Client: The target is a phosphotransferase from Actinomadura: MVEVETDTERLVMRSSPDPDALSQAKVSQRFAALGVGPEIREVEATESGVWTVAARVFPGYTLKNRFVPIEQLAAALHPLQGRRAPAHLPTLTVWLSKRLQDDKAIDLPSGATAAPRAERQQAAQLLTQLTSQTTRLLCHGDTSSKNILTGPAGKLYLIDPRGLSGDVAYDVAVAAWKTAGNELIRTRAVRLAKLMGIDRERVEAWLTVAETARV

The starting minibinder is: MKYDYYYDKDGIIYHKYGEYEVRFKLPGVSAEEIEDHPEEVDASIEYLIKLNERGVITLVKIN

Predicted starting complex, target first:
Amino acid sequence: MVEVETDTERLVMRSSPDPDALSQAKVSQRFAALGVGPEIREVEATESGVWTVAARVFPGYTLKNRFVPIEQLAAALHPLQGRRAPAHLPTLTVWLSKRLQDDKAIDLPSGATAAPRAERQQAAQLLTQLTSQTTRLLCHGDTSSKNILTGPAGKLYLIDPRGLSGDVAYDVAVAAWKTAGNELIRTRAVRLAKLMGIDRERVEAWLTVAETARV
Amino acid sequence: MKYDYYYDKDGIIYHKYGEYEVRFKLPGVSAEEIEDHPEEVDASIEYLIKLNERGVITLVKIN
């Protein structure tokens, strides 16, 4: 990542060789259009990877070790609700299914171990029920504290989406979990779901899936 | 490809390009560490010049 000064503004640019870099950029462009992500100036595929140029968010601190009221999270996530994802994205369902089937240690959070097979099988059944309808909706896919920035007047900005089509209810569950600090995760998730008009049982089920997948 | 550049105590990297100047920072890289990242510096300068030539950005004008 590179922080750039121009004659009129400050920008951030990055090059990513990852095969999902274009999918991530398409989702980031949708966040920018909805006013919940940094403005995207350029996306360019090159031989060495995909370059992305975005407006820098100020003050631009992540939510790591920072309290945030759930009302601010809801304000950032609500605009995603009910919108179709960009076409031709891989799905959150497939991504989670693979993690539940064969959870590799290299992708686990520090100090975590894979969930027991019986629990992963139960979570996979729950995932099937959650996604029995289309799962091609706009979502972030990785609403951890590192991927949410503070901007002017405490407005939150979403960065580094996973580039998957899915369901914002998953983002509610993950955001509530990963930004909980000392609060009870389930209570925070239920309160955030209520603010967004999302069924409580649905968000609780997504939380179970996310925790079992060790996201 | 190697570009001439200098950097200040805050780790901001400068490259003169005609009447313009490329100005950028590698986050998490201190001034003392910049010379450990020659490929990133060269690639960044090259791409910023390209963006300026295409009108996507306007580099700082030296005056």

Consultant: All structures and binding changes here are computed predictions, not measurements.

Client: What does P38K do in the binder's helix?

Consultant: Pro38 has no steady target contact. With the mutation, predicted binding is much stronger, and this becomes the running best. Lys38 makes no lasting contact either, so contacts don't explain the gain. Replacing proline may steady the helix.

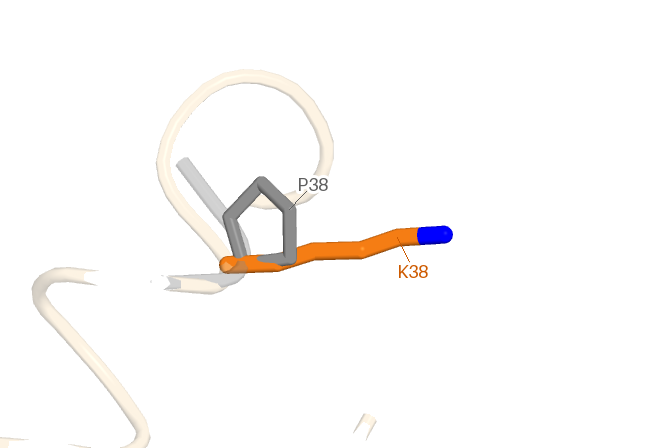
P38K, with no target residue close enough to draw; close-ups show old side chains gray, new ones orange and target residues blue. Dashes in these pictures mark polar contacts in a single prediction; the text counts only contacts that most of the models share.

Client: What about R23E, P27R and V56Y together?

Consultant: The binder's strand residue Arg23 pairs backbones and forms a salt bridge with target Glu5. In the loops, Pro27 rests against target Met1 and Glu3, while Val56 grazes target Arg41 and Glu42. The predicted effect is strongly negative. Glu23 loses both bonds, plausibly through charge repulsion. Arg27 bonds to Met1 and Glu3 but sits near the target's like-charged Arg56, and Tyr56 bonds to Arg41's backbone. Binder Thr58 also releases target Asp7. No single mutation can be blamed.

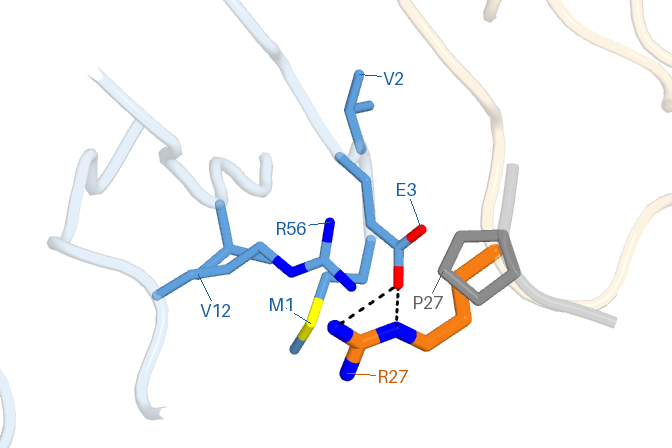
P27R with target Met1, Val2, Glu3, Val12 and Arg56.

Client: And A43D, Y47F and V60K?

Consultant: On the binder's helix, Ala43 touches target Trp51, while Tyr47 lies against target Met13 and Trp51 and hydrogen-bonds to Glu44. Loop residue Val60 contacts target Glu5 and Thr6. Predicted binding is far weaker, and the design has no reliable placement on the target. Charge beside Trp51 or the missing tyrosine hydroxyl could matter, but there are no dependable contacts to judge by.

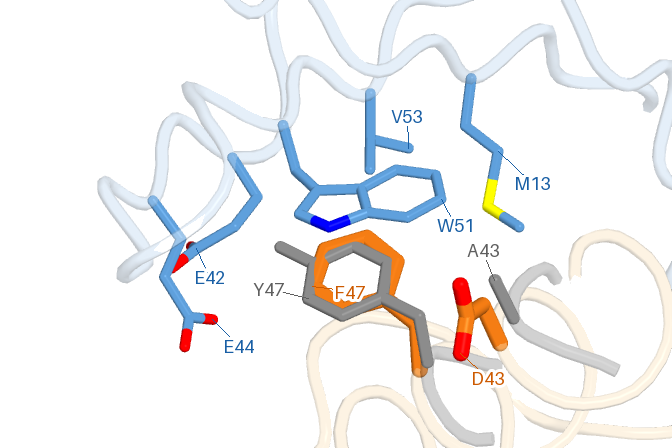
Y47F and A43D with target Met13, Glu42, Glu44, Trp51 and Val53.

Client: How does I34V fare?

Consultant: Binder Ile34 is in the helix, without a persistent target contact. Predicted binding is essentially unchanged, so Ile34 stays. Valine also stays clear of the target, and the lost carbon seems to matter little.

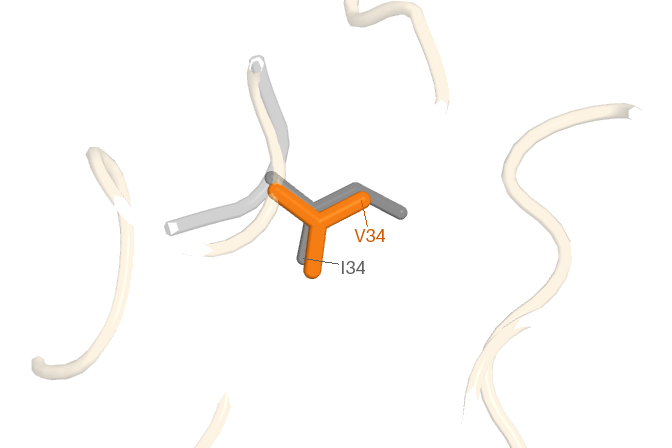
I34V, with no target residue close enough to draw.

Client: What about E19D?

Consultant: Glu19 lies in a binder loop and has no regular partner on the target. The predicted effect is neutral, and the mutation is dropped. Asp19 keeps the charge and finds no partner either, although binder Val56 now touches target Arg41.

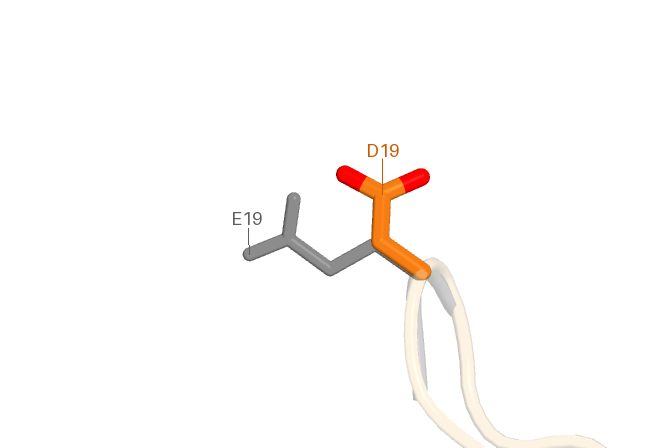
E19D, with no target residue near enough to show.

Client: And P27A with E33Q?

Consultant: Binder Pro27 sits against target Met1 and Glu3, while Glu33 in the helix has no steady contact. Predicted binding is stronger, making this the running best. Ala27 gives up Glu3 but gains a backbone hydrogen bond with Met1. Unlike proline, alanine has a backbone NH, which may extend the strand pairing. Gln33 remains off the interface, though it could contribute too.

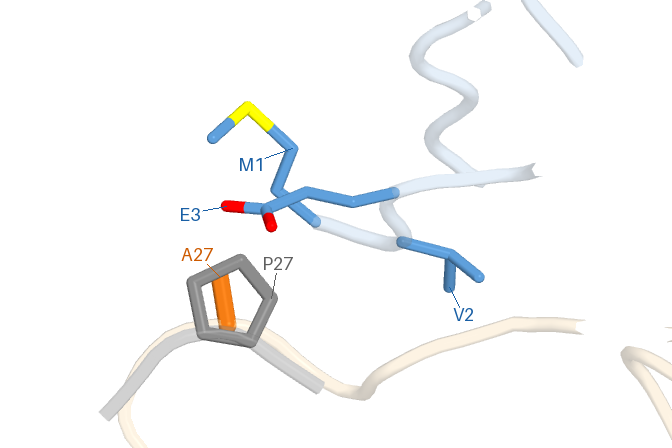
P27A with target Met1, Val2 and Glu3.

Client: What happens with A43G?

Consultant: Binder Ala43 only brushes target Trp51. Predicted binding becomes much weaker. Gly43 loses that touch and the binder shifts, breaking Arg23's salt bridge to target Glu5 and Thr58's backbone bond to target Asp7. Glycine probably loosens the helix, or the missing methyl may have helped seat it.

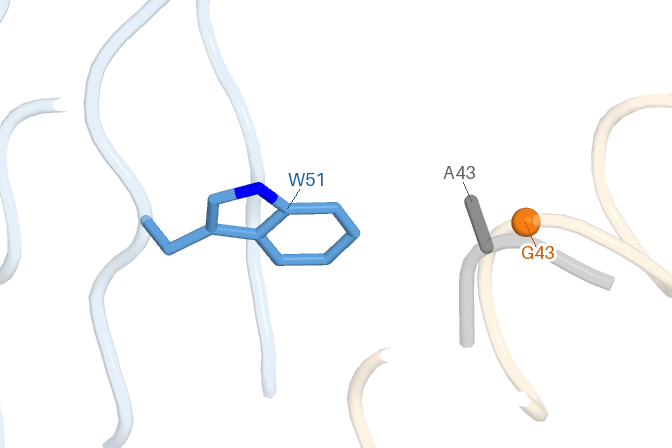
A43G with target Trp51.

Client: And E19D on the current running best?

Consultant: The binder's Glu19 still has no steady target contact. Predicted binding holds level, so Glu19 stays. Asp19 is equally detached, suggesting that either acid suits this loop.

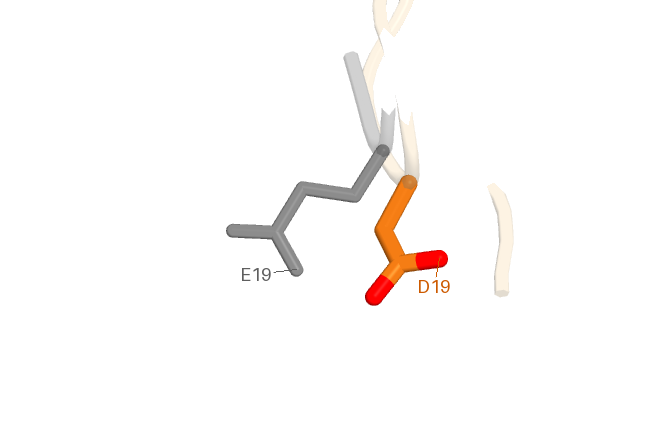
E19D, without any target residue in drawing range.

Client: What do A27L and L51F do?

Consultant: Binder Ala27 touches and pairs backbones with target Met1, and Leu51 in the helix skims target Glu42 and Val53. The predicted effect is negligible, and neither is kept. Leu27 retains the bond and adds contact with target Val2 and Glu3, while Phe51 settles against target Met13, Glu42 and Val53. However, binder Tyr47 loses its hydrogen bond to target Glu44, and Ile57 leaves target Thr6. Gains and losses may cancel.

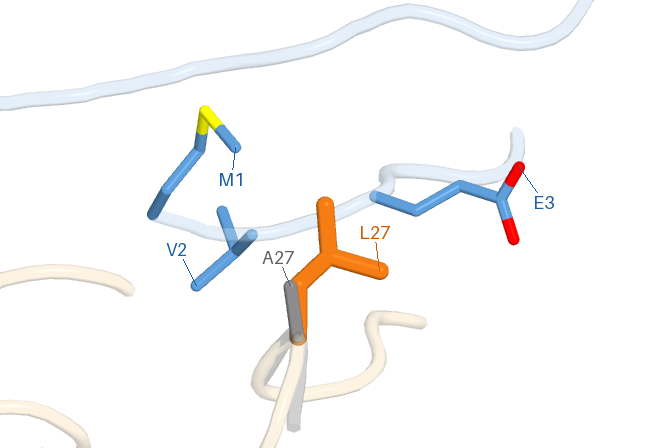
A27L with target Met1, Val2 and Glu3.

Client: How about S44F, Y47V and K61H?

Consultant: In the binder's helix, Ser44 lightly touches target Val2, Met13 and Trp51, while Tyr47 bonds to target Glu44 and leans on Trp51. Loop residue Lys61 grazes target Asp7. Predicted binding is far weaker. Phe44 presses against serine's neighbors, Val47 contacts Met13 and Trp51, and His61 still only grazes Asp7. The Glu44 hydrogen bond is gone, and extra nonpolar contact apparently cannot compensate, though the mutations' effects are not separable.

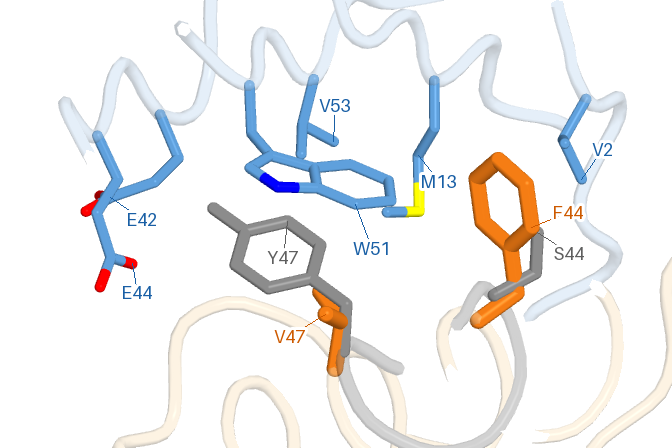
Y47V and S44F with target Val2, Met13, Glu42, Glu44, Trp51 and Val53.

Client: And A43I?

Consultant: Binder Ala43 is just within reach of target Trp51. Predicted binding stays about the same, so alanine remains. Ile43 sits more fully against the ring, and binder Ile57 reaches target Leu11. Considering glycine's result, having a side chain here seems to matter more than enlarging it.

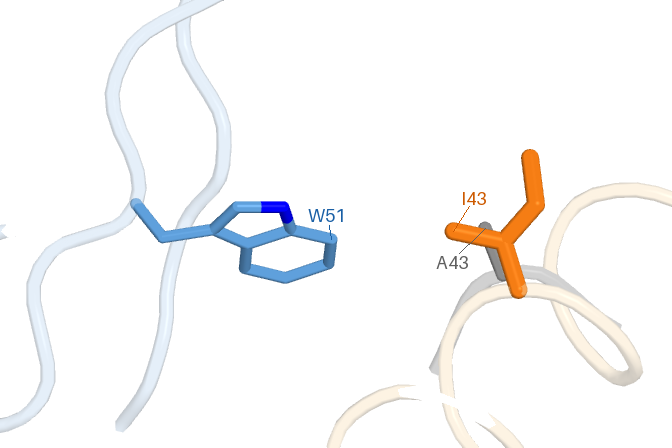
A43I with target Trp51.

Client: What about F24M, A27T and D42N?

Consultant: The binder's strand residue Phe24 covers target Val2 and Val4, Ala27 pairs with target Met1, and Asp42 in the helix has no lasting contact. The predicted effect is positive, and this design becomes the running best. Met24 covers the same valines, Thr27 adds a hydrogen bond to Met1's backbone, and Asn42 stays off the interface. Binder Ala43 and Tyr47 also nestle against target Trp51 and Glu44, respectively. Threonine's hydroxyl may help, as may shedding negative charge near an acidic site, but neither is isolated.

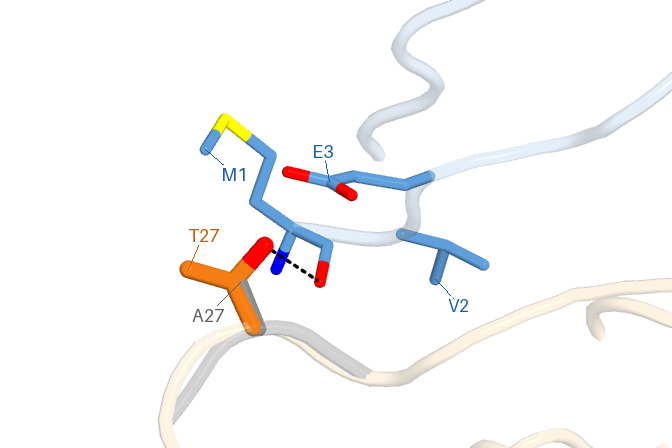
A27T with target Met1, Val2 and Glu3.

Client: How do R23E and T58I fare?

Consultant: Binder Arg23 holds target Glu5 through backbone pairing and a salt bridge, while Thr58 in the loop touches and pairs backbones with target Asp7. Predicted binding is much weaker. Glu23 keeps only the backbone bond, and Ile58 trades Asp7 for a backbone bond to target Glu9. The binder's helix also loses some contact with target Trp51 and Met13. Both designs with Glu23 suffer, which fits repulsion from Glu5, although both carry other mutations.

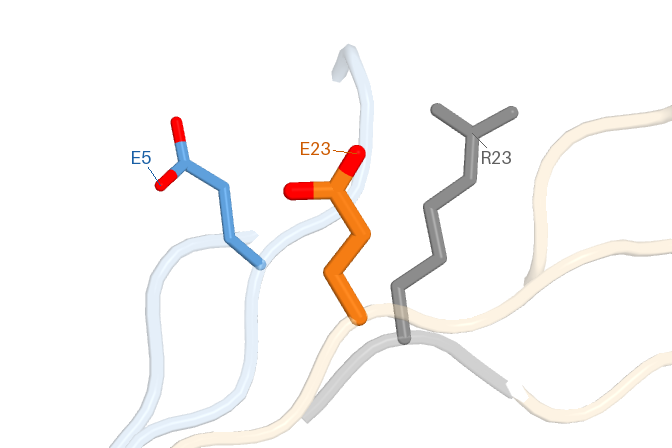
R23E with target Glu5.

Client: What does V60L do?

Consultant: Binder Val60 lies against target Glu5 and Thr6. The predicted effect is neutral, and valine stays. Leu60 touches the same residues, so either branched nonpolar side chain seems to fit.

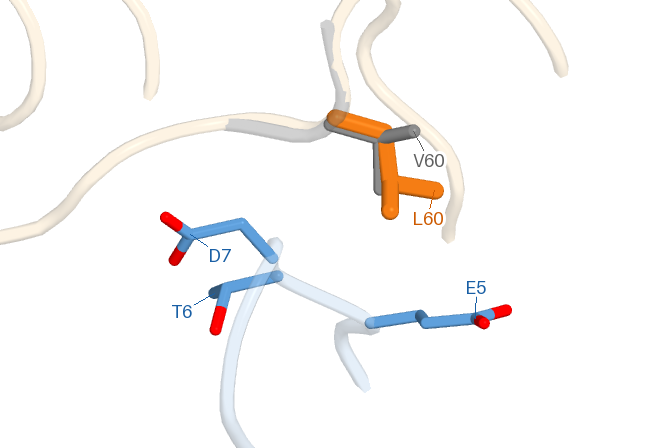
V60L with target Glu5, Thr6 and Asp7.

Client: And Y47V with V60N?

Consultant: Binder Tyr47 spans target Met13, Trp51 and Glu44, hydrogen-bonding to the last, and Val60 rests on target Glu5 and Thr6. Predicted binding is weaker. Val47 keeps the nonpolar contacts but loses Glu44. Asn60 moves from Glu5 toward target Asp7, bonding to its backbone, and binder Arg23 loses its hold on Glu5. A new salt bridge from binder Arg54 to target Glu42 apparently falls short of making up for this. Either mutation could be responsible.

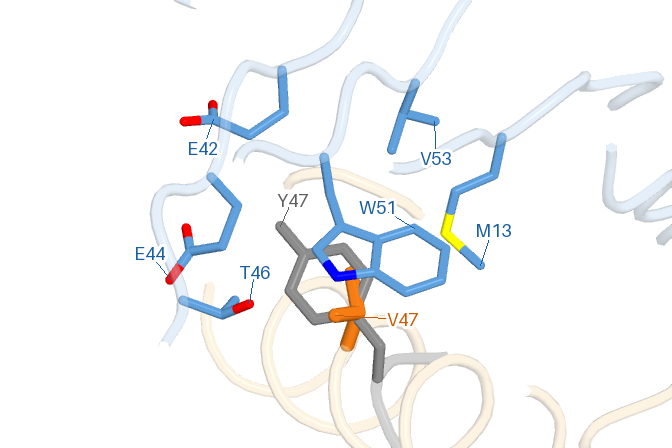
Y47V with target Met13, Glu42, Glu44, Thr46, Trp51 and Val53.

Client: What about L48W, L51M and V60N?

Consultant: On the binder's helix, Leu48 fits against target Val4 and Met13, and Leu51 skims target Glu42 and Val53. Val60 contacts target Glu5 and Thr6. The predicted effect is strongly negative. Trp48 keeps Met13 but loses Val4, Met51 lies closer against Glu42 and Val53, and Asn60 touches only target Asp7. Binder Ala43 and Tyr47 lose packing, despite salt bridges gained elsewhere. Tryptophan may be too bulky for the helix to seat well, though Asn60 is also suspect.

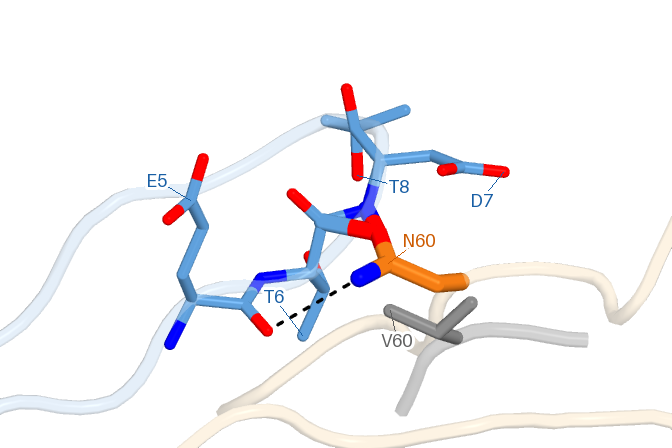
V60N with target Glu5, Thr6, Asp7 and Thr8.

Client: Which design is best overall?

Consultant: It carries F24M, P27T, E33Q, P38K and D42N. Its predicted binding is much stronger than the starting design's, and its modelled interface is confident.

The sequence is: MKYDYYYDKDGIIYHKYGEYEVRMKLTGVSAEQIEDHKEEVNASIEYLIKLNERGVITLVKIN

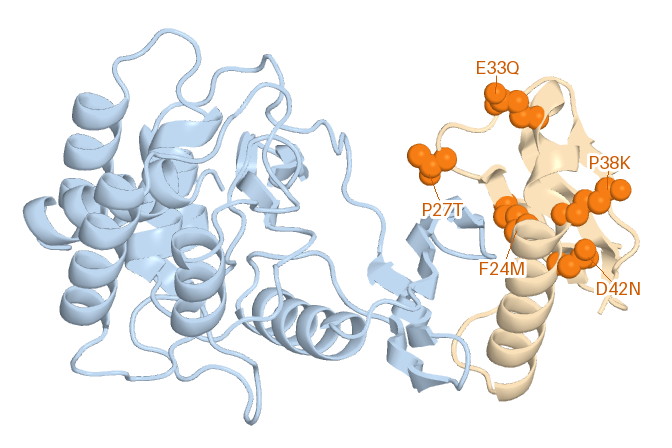
The final complex, with the target pale blue, the binder pale orange and side chains that differ from the start as orange spheres.

Client: So what does this target want from a binder?

Consultant: The predictions favor a strand that pairs with the target's first residues. Binder Arg23 and Lys25 bond to the backbones of target Glu5 and Glu3, with Arg23 adding a salt bridge. Position 24 suits a nonpolar side chain over target Val2 and Val4, and Thr27 offers a backbone NH and a hydroxyl near target Met1.

On the binder's helix, they favor alanine or isoleucine at 43 against target Trp51, and leucine at 48 against target Val4 and Met13. Tyr47 suits the boundary between nonpolar Met13 and Trp51 and the target's acidic Glu44, which binder Arg54 also engages. Beyond the helix, binder Ile57 touches target Thr6, Thr58 pairs with target Asp7, and valine or leucine suits position 60.

The clearest things to avoid in the binder are proline at 38 and glycine at 43. Glutamate at 23, replacements for Tyr47, large aromatics at 44 or 48, and polar residues at 43 or 60 also look unfavorable in the predictions, though they appear only alongside other mutations.